Client: How can a nanobody hold a surface that mixes greasy side chains with hydroxyls and charges, when burying polar groups costs them their water? The target is a DUF5405 domain-containing protein from Bacillales, possibly a single domain of it.

Target sequence: MNNTILKSNKNTYFVKYPINAHCEAEEILGYPITQLNDKNAGMFTFRTLMYVGLKYAGKVVPMEQAGDIMQEVIADKGMEYFTNEISKAISKSLTQQNNNTYKHNNGKKR

Starting nanobody: QVQLQESGGGLVQAGGSLRLSCAASGSISNYANMGWYRQAPGKQREFVAISQVVGTLYAGSVKGRFTISRDNAKNTVYLQMNSLEPEDTAVYYCNVNDGDDDYWGQGTQVTVSA

Folding the sequences together gives this model.
């Protein structure tokens, strides 16, 4: 099982982002996770990512509780830690999507 | 199996600039997270800058002075360091994470003289 771990001082949480997490996040956000950037990656975006990440790792909680868990992790471990662990989890799933996006035309591409 | 090679460190006067490079050998996803950390003597390693799937993040102490960029065709991440100060003196480490594995370079020394 390839869950990503998010820790606080008191708790351990698990997140993952299979295709259904991407679909649900896109529905909530109004744009695909592949279009994240500094302008649209605000706290609503991060809470949405936390919510779907927890859900598809087996922990379904209300959106507000996902925000509270996010706050707990950030308070204990910092924003850099939080974004890094979330980005690792998404990076793993997007590697599979990126491979599907690069269609192989006839012959080898160089 | 990714190997990282930092370059571009050296000695510079305060107010000067340096550009660090980190070339990765092997295959790296375009969605890998690539960044820079630093460690001054007697201090803990600290975050500097990282290009992540969710965006770019800078440590508060370097924001506005340092710029991270990357060239996926060359598997290389860069750190442009402007307005350098003696407090920026450290060994700078490249970090790459592809979701499962964490890779670190051996570091490059940056020394900023008054």
């Amino acid at each position: 099982m390839n869950n990503t771990i998010l820790k606080s001082n008191k708790n351990t949480y698990f997140v993952k982002y299979p295709i259904n997490a991407h679909c649900e996040a896109e529905e909530i956000l109004g744009y695909p996770i592949t279009q994240l950037n500094d302008k649209n990656a605000g706290m609503f975006t991060f809470r949405t990512l936390m919510y779907v990440g927890l859900k598809y790792a087996g922990k379904v909680v209300p959106m507000e509780q996902a925000g509270d868990i996010m706050q707990e992790v950030i308070a204990d471990k910092g924003m850099e830690y939080f974004t890094n662990e979330i980005s690792k989890a998404i990076s793993k799933s997007l590697t599979q999507q990126n491979n599907n996006t690069y269609k192989h035309n006839n012959g080898k591409k160089r | 199996q990714v190997q990282l090679q930092e370059s571009g460190g050296g000695l510079v006067q305060a107010g000067g600039s340096l550009r660090l490079s980190c070339a990765a050998s092997g295959s790296i996803s375009n969605y890998a997270n690539m960044g820079w950390y630093r460690q001054a003597p007697g201090k803990q390693r600290e975050f500097v800058a990282i290009s992540q799937v969710v965006g770019t993040l800078y440590a508060g102490s370097v924001k506005g002075r340092f710029t991270i960029s990357r060239d996926n065709a060359k598997n290389t991440v860069y750190l442009q360091m402007n307005s350098l100060e003696p407090e920026d003196t450290a060994v700078y480490y490249c970090n790459v994470n592809d979701g499962d594995d964490d890779y670190w370079g051996q570091g490059t020394q940056v020394t900023v003289s008054a």

Consultant: Generally, by fitting nonpolar surfaces together and giving buried polar groups partners. All structures and binding effects here are computed, not measured. Numbering runs sequentially along each chain, without an antibody scheme.

Client: What about Gly55→Leu in the nanobody's CDR2? The glycine only grazes target Asp38.

Consultant: Predicted affinity decreases, and the complex cannot be modelled reliably. Leucine may be too long for this spot, or may strain the loop. The starting design remains the parent sequence.

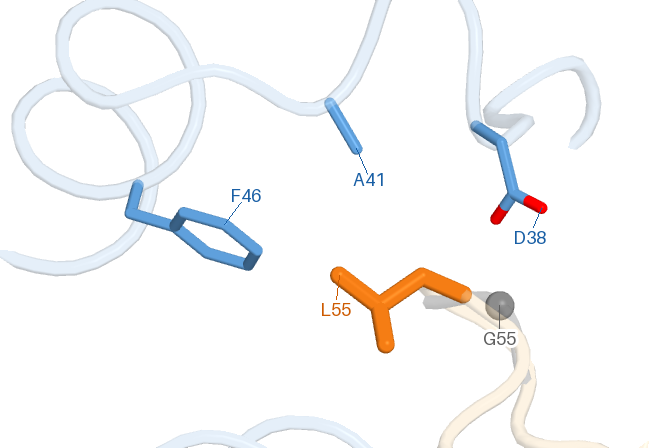
Gly55→Leu near Asp38, Ala41 and Phe46, with the old side chain gray, the new one orange and target residues blue. Dashes in these pictures mark polar contacts in a single prediction; the discussion ignores those that don't recur across predictions.

Client: And Ile50→Met/Asp100→Gln? Ile50 in CDR2 brushes target Asn84, while Asp100 in CDR3 forms a salt bridge with target Lys92.

Consultant: Predicted binding is stronger, so this becomes the parent sequence. Gln100 rests against target Gln96, and Met50 has no lasting contact. Binder Asn33 and the Asp98 backbone gain hydrogen bonds to target Ser91 and Thr95 respectively, while binder Ser29 loses Thr95. The salt bridge seems dispensable, perhaps because exposed ion pairs compete with water, but neither mutation can be credited alone.

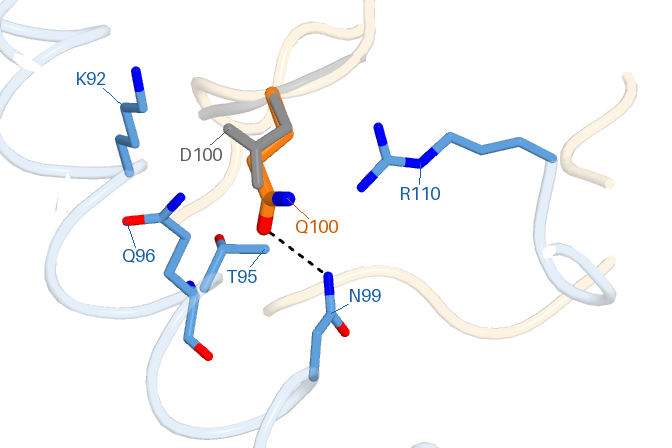
Asp100→Gln near target Lys92, Thr95 and Gln96, with the old binder laid onto the new pose.

Client: What does Asp98→Ser do? This CDR3 aspartate lies against target Thr95 and hydrogen-bonds to it through the backbone.

Consultant: It is predicted to be severely damaging, leaving no dependable pose. Serine could offer the same backbone bond, so the aspartate side chain may help shape the loop or complement the nearby target lysines. Asp98 stays.

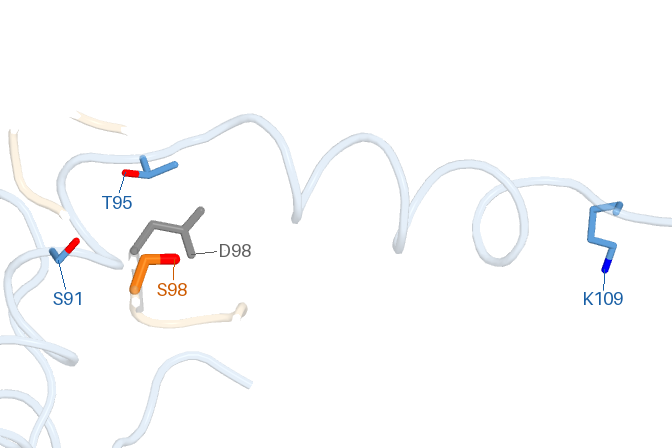
Asp98→Ser beside target Ser91 and Thr95.

Client: Consider Tyr31→Ser/Ala32→Gly/Asn33→His in CDR1. Tyr31 contacts target Thr34 and Leu94, and its backbone bonds to Ser91. Ala32 skims that serine, while Asn33 hydrogen-bonds to it and touches target Ser87.

Consultant: Predicted affinity decreases sharply, with no credible placement, so the parent sequence stands. Losing the ring, loosening the backbone and enlarging a polar contact could each contribute.

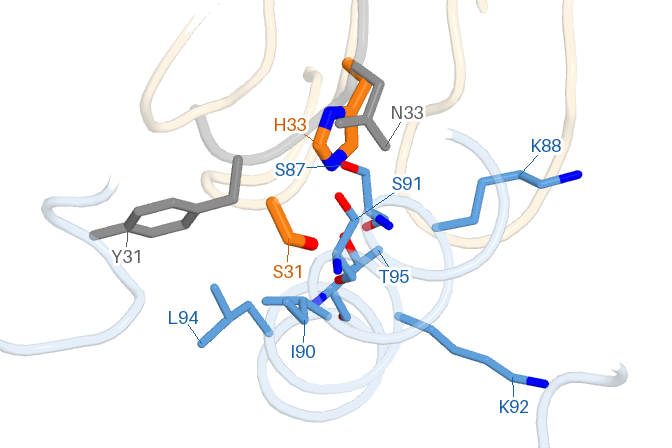
Asn33→His and Tyr31→Ser near target Ser87, Ser91 and Leu94, with the variant laid onto the earlier pose.

Client: How about Val54→Ile/Gly55→Val/Leu57→Ile in CDR2? Val54 meets target Leu36, Phe46 and Ser87, Gly55 grazes Asn37 and Asp38, and Leu57 leans on Glu80.

Consultant: The combination is predicted to be advantageous and is carried forward. Ile54 additionally reaches target Leu49, Thr83 and Ile86, Val55 meets Phe46 and Thr83, and Ile57 adds Met79. Binder Asp98 stops resting against target Thr95. Together the mutations probably bury more nonpolar surface. Compact valine may fit at 55 where leucine does not, although its neighbours also differ.

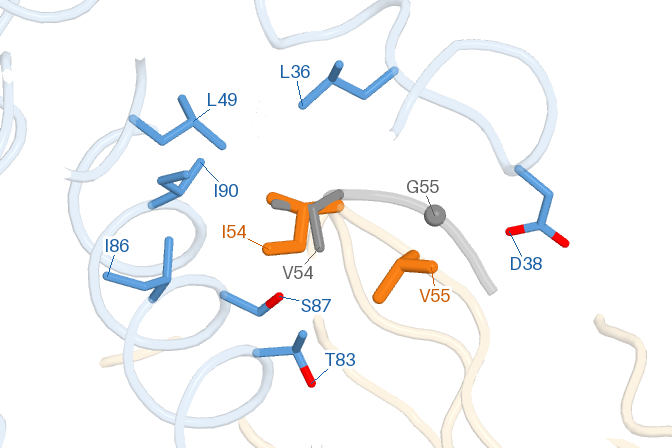
Val54→Ile and Gly55→Val among target Leu36, Leu49, Thr83 and Ile86.

Client: What of Ile54→Leu/Asn97→Ile? Ile54 occupies that patch around target Leu36 and Phe46, and Asn97 in CDR3 lies against target Lys88.

Consultant: Predicted binding is much weaker, and no trustworthy complex emerges. Leucine branches farther from the backbone and may fit poorly, while isoleucine at 97 removes a polar group beside a charge. Neither is kept.

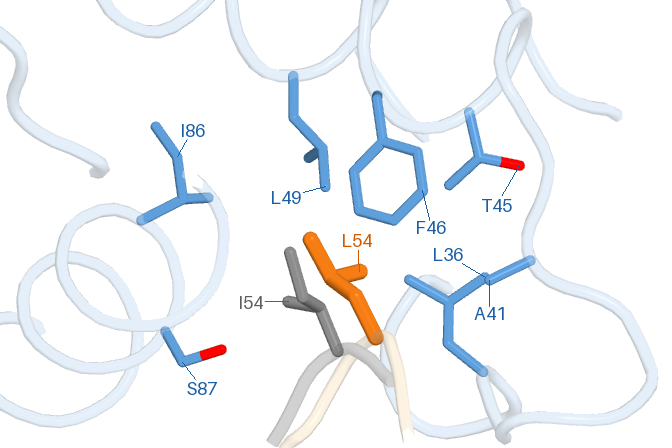
Ile54→Leu near target Leu36, Phe46, Leu49 and Ile86.

Client: And Tyr31→Gly/Ile54→Leu/Asp98→Asn? Tyr31 contacts target Thr34, Ser91 and Leu94, Ile54 fills the same patch, and Asp98 bonds backbone to backbone with target Lys92.

Consultant: Predicted affinity decreases steeply, with the pose unresolved, so the parent sequence is unchanged. All three loops are altered, and the lost ring, shifted branch or missing charge could each be responsible.

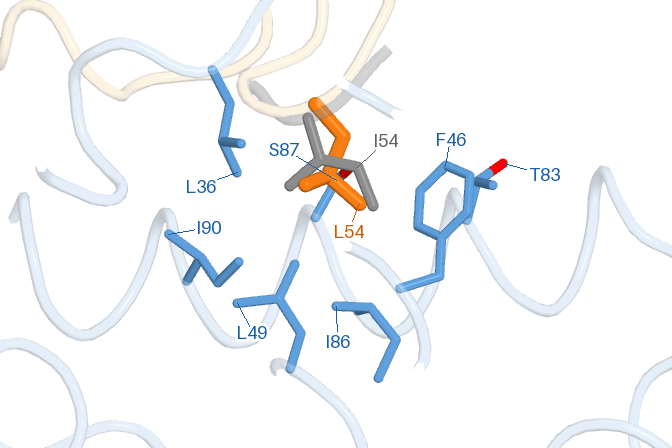
Ile54→Leu amid target Leu36, Phe46, Ile86 and Ile90.

Client: What happens with Gln52→Thr? This CDR2 glutamine hydrogen-bonds to target Thr83 and also touches Ser87.

Consultant: Predicted affinity increases, giving a new parent sequence. Thr52 hydrogen-bonds to target Ser87 instead. Binder Ile54 gives up target Leu49, Thr83 and Ile86 but gains Ile90 and a backbone-to-backbone bond with Asn37, while binder Ile57 reaches Thr83. The shorter side chain probably lets the loop settle into a better fit.

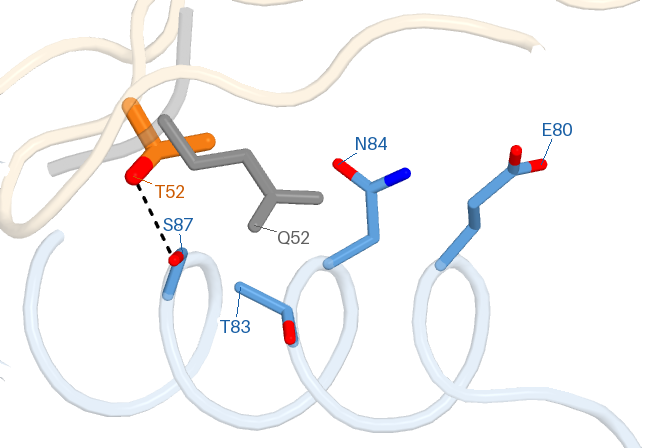
Gln52→Thr beside target Thr83, Asn84 and Ser87.

Client: And Thr52→Arg, replacing the threonine bonded to target Ser87?

Consultant: That is predicted to be highly damaging, with no convincing bound arrangement. A long, charged side chain probably cannot fit where glutamine is accepted and threonine preferred. Thr52 stays.

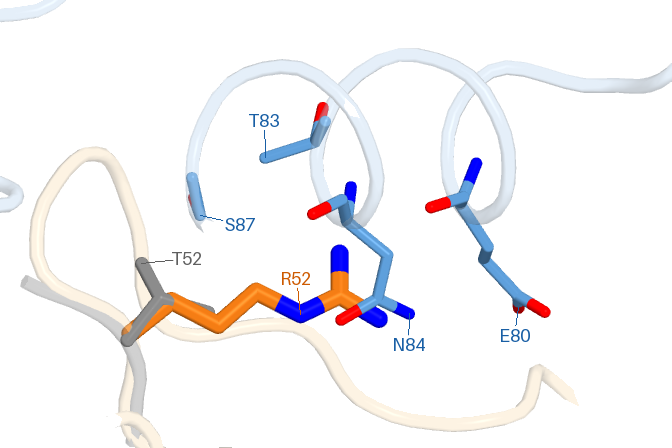
Thr52→Arg near target Glu80, Thr83 and Ser87, with the variant laid onto the earlier pose.

Client: What about Ile54→Val? The isoleucine now contacts target Leu36 and Ile90, with its backbone bonded to Asn37.

Consultant: Predicted binding is weaker, so Ile54 is retained. Valine touches target Leu36, Phe46 and Ser87 but lacks the Ile90 contact and the Asn37 bond. This design isolates position 54, suggesting that isoleucine's extra carbon helps fill the patch and seat the loop.

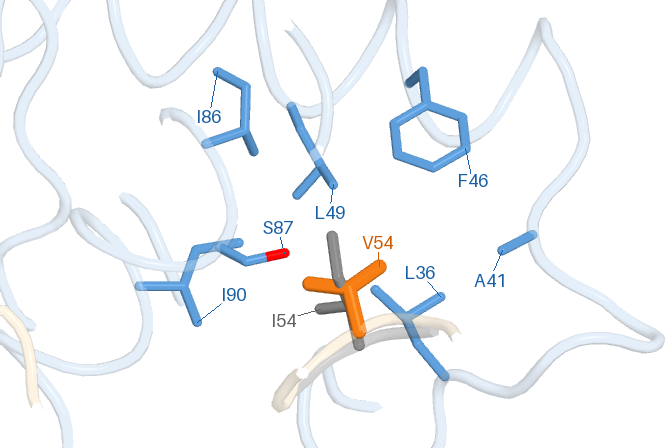
Ile54→Val near target Leu36, Phe46, Ser87 and Ile90.

Client: How does Ala32→Arg/Tyr58→Lys fare? Ala32 in CDR1 skims target Ser91, and Tyr58 in CDR2 skims target Glu80.

Consultant: Predicted affinity increases, and the pair joins the parent sequence. Both new residues remain just as marginal. Binder Ile54 gains target Ser87 as Asn33 and Val53 lose it, and Gln100 leaves target Lys92. These contacts do not explain the gain.

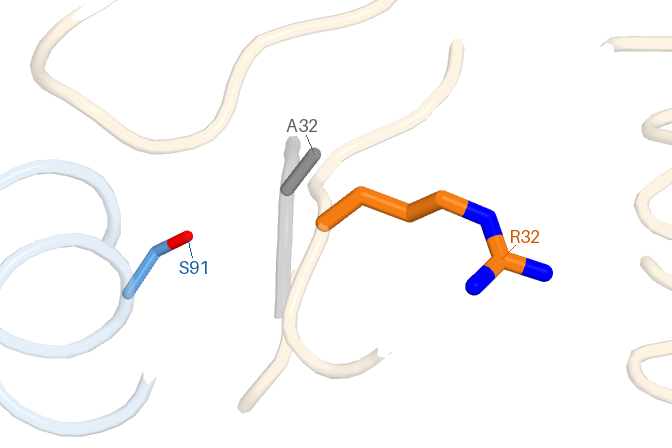
Ala32→Arg beside target Ser91.

Client: Take Ser29→Val/Ile57→Met/Lys58→Thr. Ser29 in CDR1 again hydrogen-bonds to target Thr95, Ile57 lies across Glu80, Thr83 and Asn84, and Lys58 brushes Glu80.

Consultant: Predicted binding is far weaker, and the design is dropped. The pose shifts: Val29 and Thr58 make no stable contact, Met57 misses target Asn84, and binder Asp98 loses its backbone bond to Ser91. Binder Val53 and Ile54 gain target Ser87 and Ile86 respectively, but this apparently cannot offset the lost polar contacts.

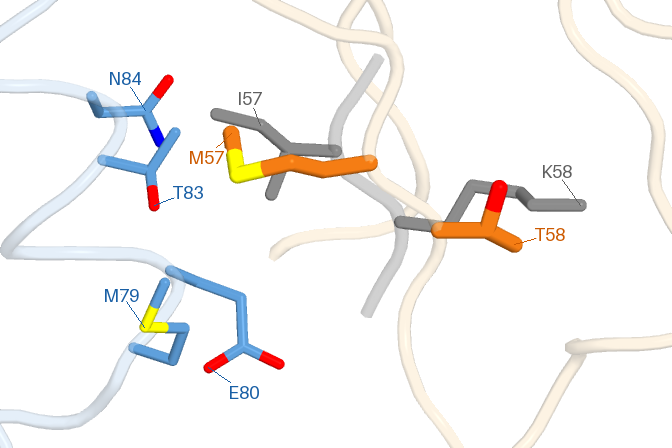
Ile57→Met and Lys58→Thr near target Glu80, Thr83 and Asn84.

Client: What about Arg32→Gly/Asp98→Glu? Arg32 hardly reaches target Ser91, while the Asp98 backbone bonds to target Ser91 and Lys92.

Consultant: The pair is predicted to be very damaging, with no reliable docking, and is set aside. Glutamate keeps the charge, so aspartate's length may matter, though glycine loosening CDR1 could also account for it.

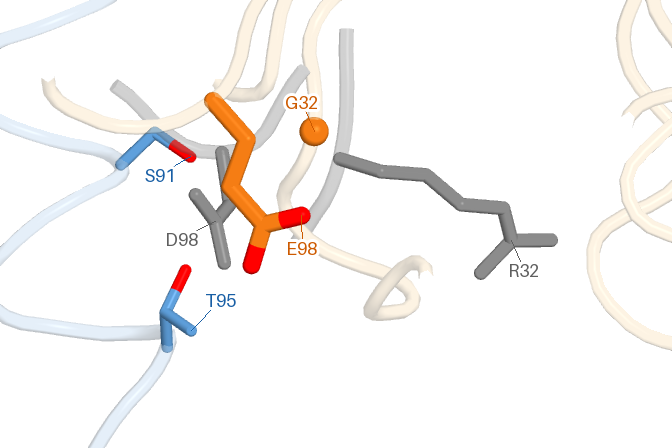
Asp98→Glu and Arg32→Gly near target Ser91 and Thr95.

Client: And Tyr31→Asn/Val53→Tyr? Tyr31 rests on target Leu94 and Asn98, its backbone bonded to Ser91. Val53 in CDR2 sits against target Ile90 and Ser91.

Consultant: Predicted affinity decreases greatly, and the binding mode is uncertain. One mutation removes a ring covering a leucine, while the other may crowd the helix. The parent sequence stands.

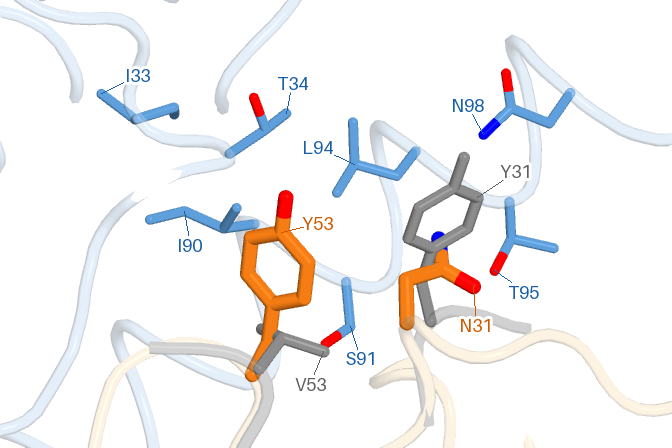
Val53→Tyr and Tyr31→Asn near target Ile90, Ser91 and Leu94.

Client: What of Tyr31→Ser/Asn97→Ser/Tyr103→Leu? Tyr31 has those same contacts, Asn97 meets target Lys88, and Tyr103 in CDR3 has no persistent partner.

Consultant: Predicted binding is considerably weaker, so none is kept. In a shifted pose, Ser31 retains target Ser91 and Leu94 and bonds to Thr95, which binder Ser29 loses. Ser97 only grazes target Lys88 and Ser91, and Leu103 stays clear. Binder Val55 gains target Asp38, while Asp98 touches Ser91 without its backbone bond. The smaller residues may support the helix less well.

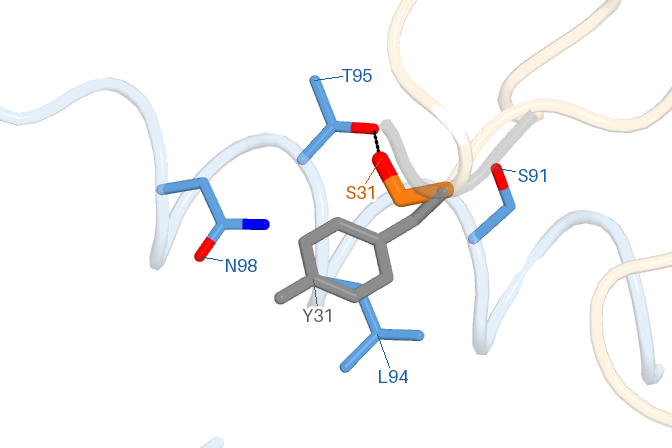
Tyr31→Ser near target Ser91, Leu94 and Thr95.

Client: And Val53→Phe/Ile54→Leu/Gly99→Leu? Val53 contacts target Ile90 and Ser91. Ile54 meets target Leu36, Phe46, Ser87 and Ile90 and bonds to Asn37. Gly99 in CDR3 skims target Lys88, Ser91 and Lys92.

Consultant: This is predicted to be strongly damaging, yielding no well-defined complex, and is discarded. Added bulk at 53 or 99 may hold the loops off the helix, and leucine may again misfit at 54.

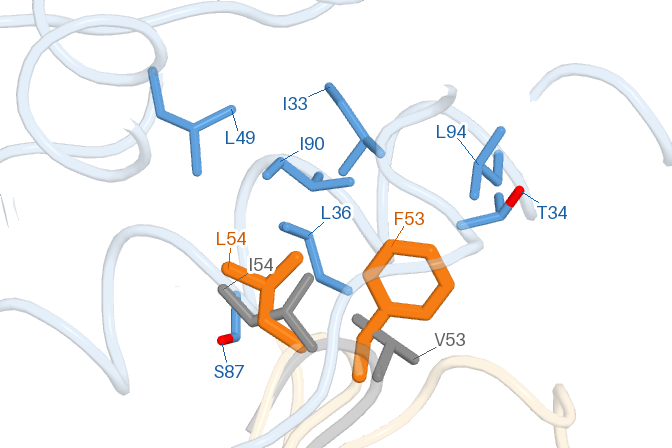
Ile54→Leu and Val53→Phe near target Leu36, Ile90 and Leu94.

Client: Which design comes out best overall?

Consultant: The one carrying Ala32→Arg/Ile50→Met/Gln52→Thr/Val54→Ile/Gly55→Val/Leu57→Ile/Tyr58→Lys/Asp100→Gln. Its predicted binding is far stronger than the starting design's, and its interface is confidently modelled.

Final sequence: QVQLQESGGGLVQAGGSLRLSCAASGSISNYRNMGWYRQAPGKQREFVAMSTVIVTIKAGSVKGRFTISRDNAKNTVYLQMNSLEPEDTAVYYCNVNDGQDDYWGQGTQVTVSA

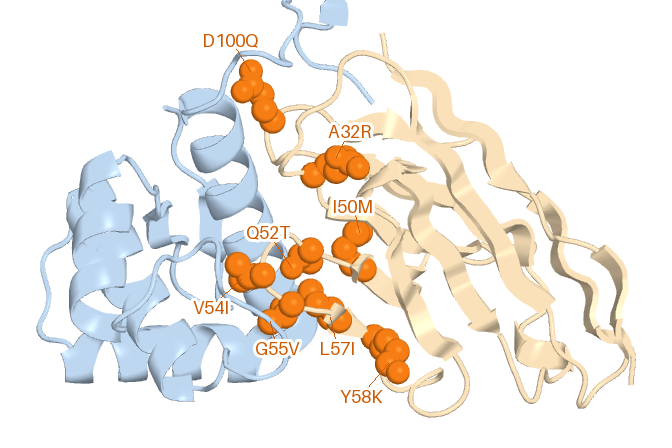
The final complex, with the target pale blue, the binder pale orange and side chains that differ from the start as orange spheres.

Client: So what does this target want from a binder?

Consultant: The predictions favor compact, beta-branched side chains in CDR2. Binder Ile54 covers target Leu36, Phe46 and Ile90, flanked by Val53 on Ile90 and Val55 on Phe46. Thr52 bonds to target Ser87, Thr56 bonds to Asp38, and Ile57 spans Glu80, Thr83 and Asn84. Framework Phe47 and Gly60 also engage target Glu80.

Farther along the helix, they favor binder Tyr31 over target Leu94, with polar partners nearby: Ser29 for target Thr95, Asn97 for Lys88, Gln100 for Gln96, and Asp98, whose backbone bonds to Ser91 and Lys92.

They disfavor arginine at 52, valine at 54 and serine at 98, as well as leucine at 55 in the starting loop. Aromatics at 53, leucine at 54 and smaller residues at 31 also look unfavorable, though that evidence comes only from combined mutations.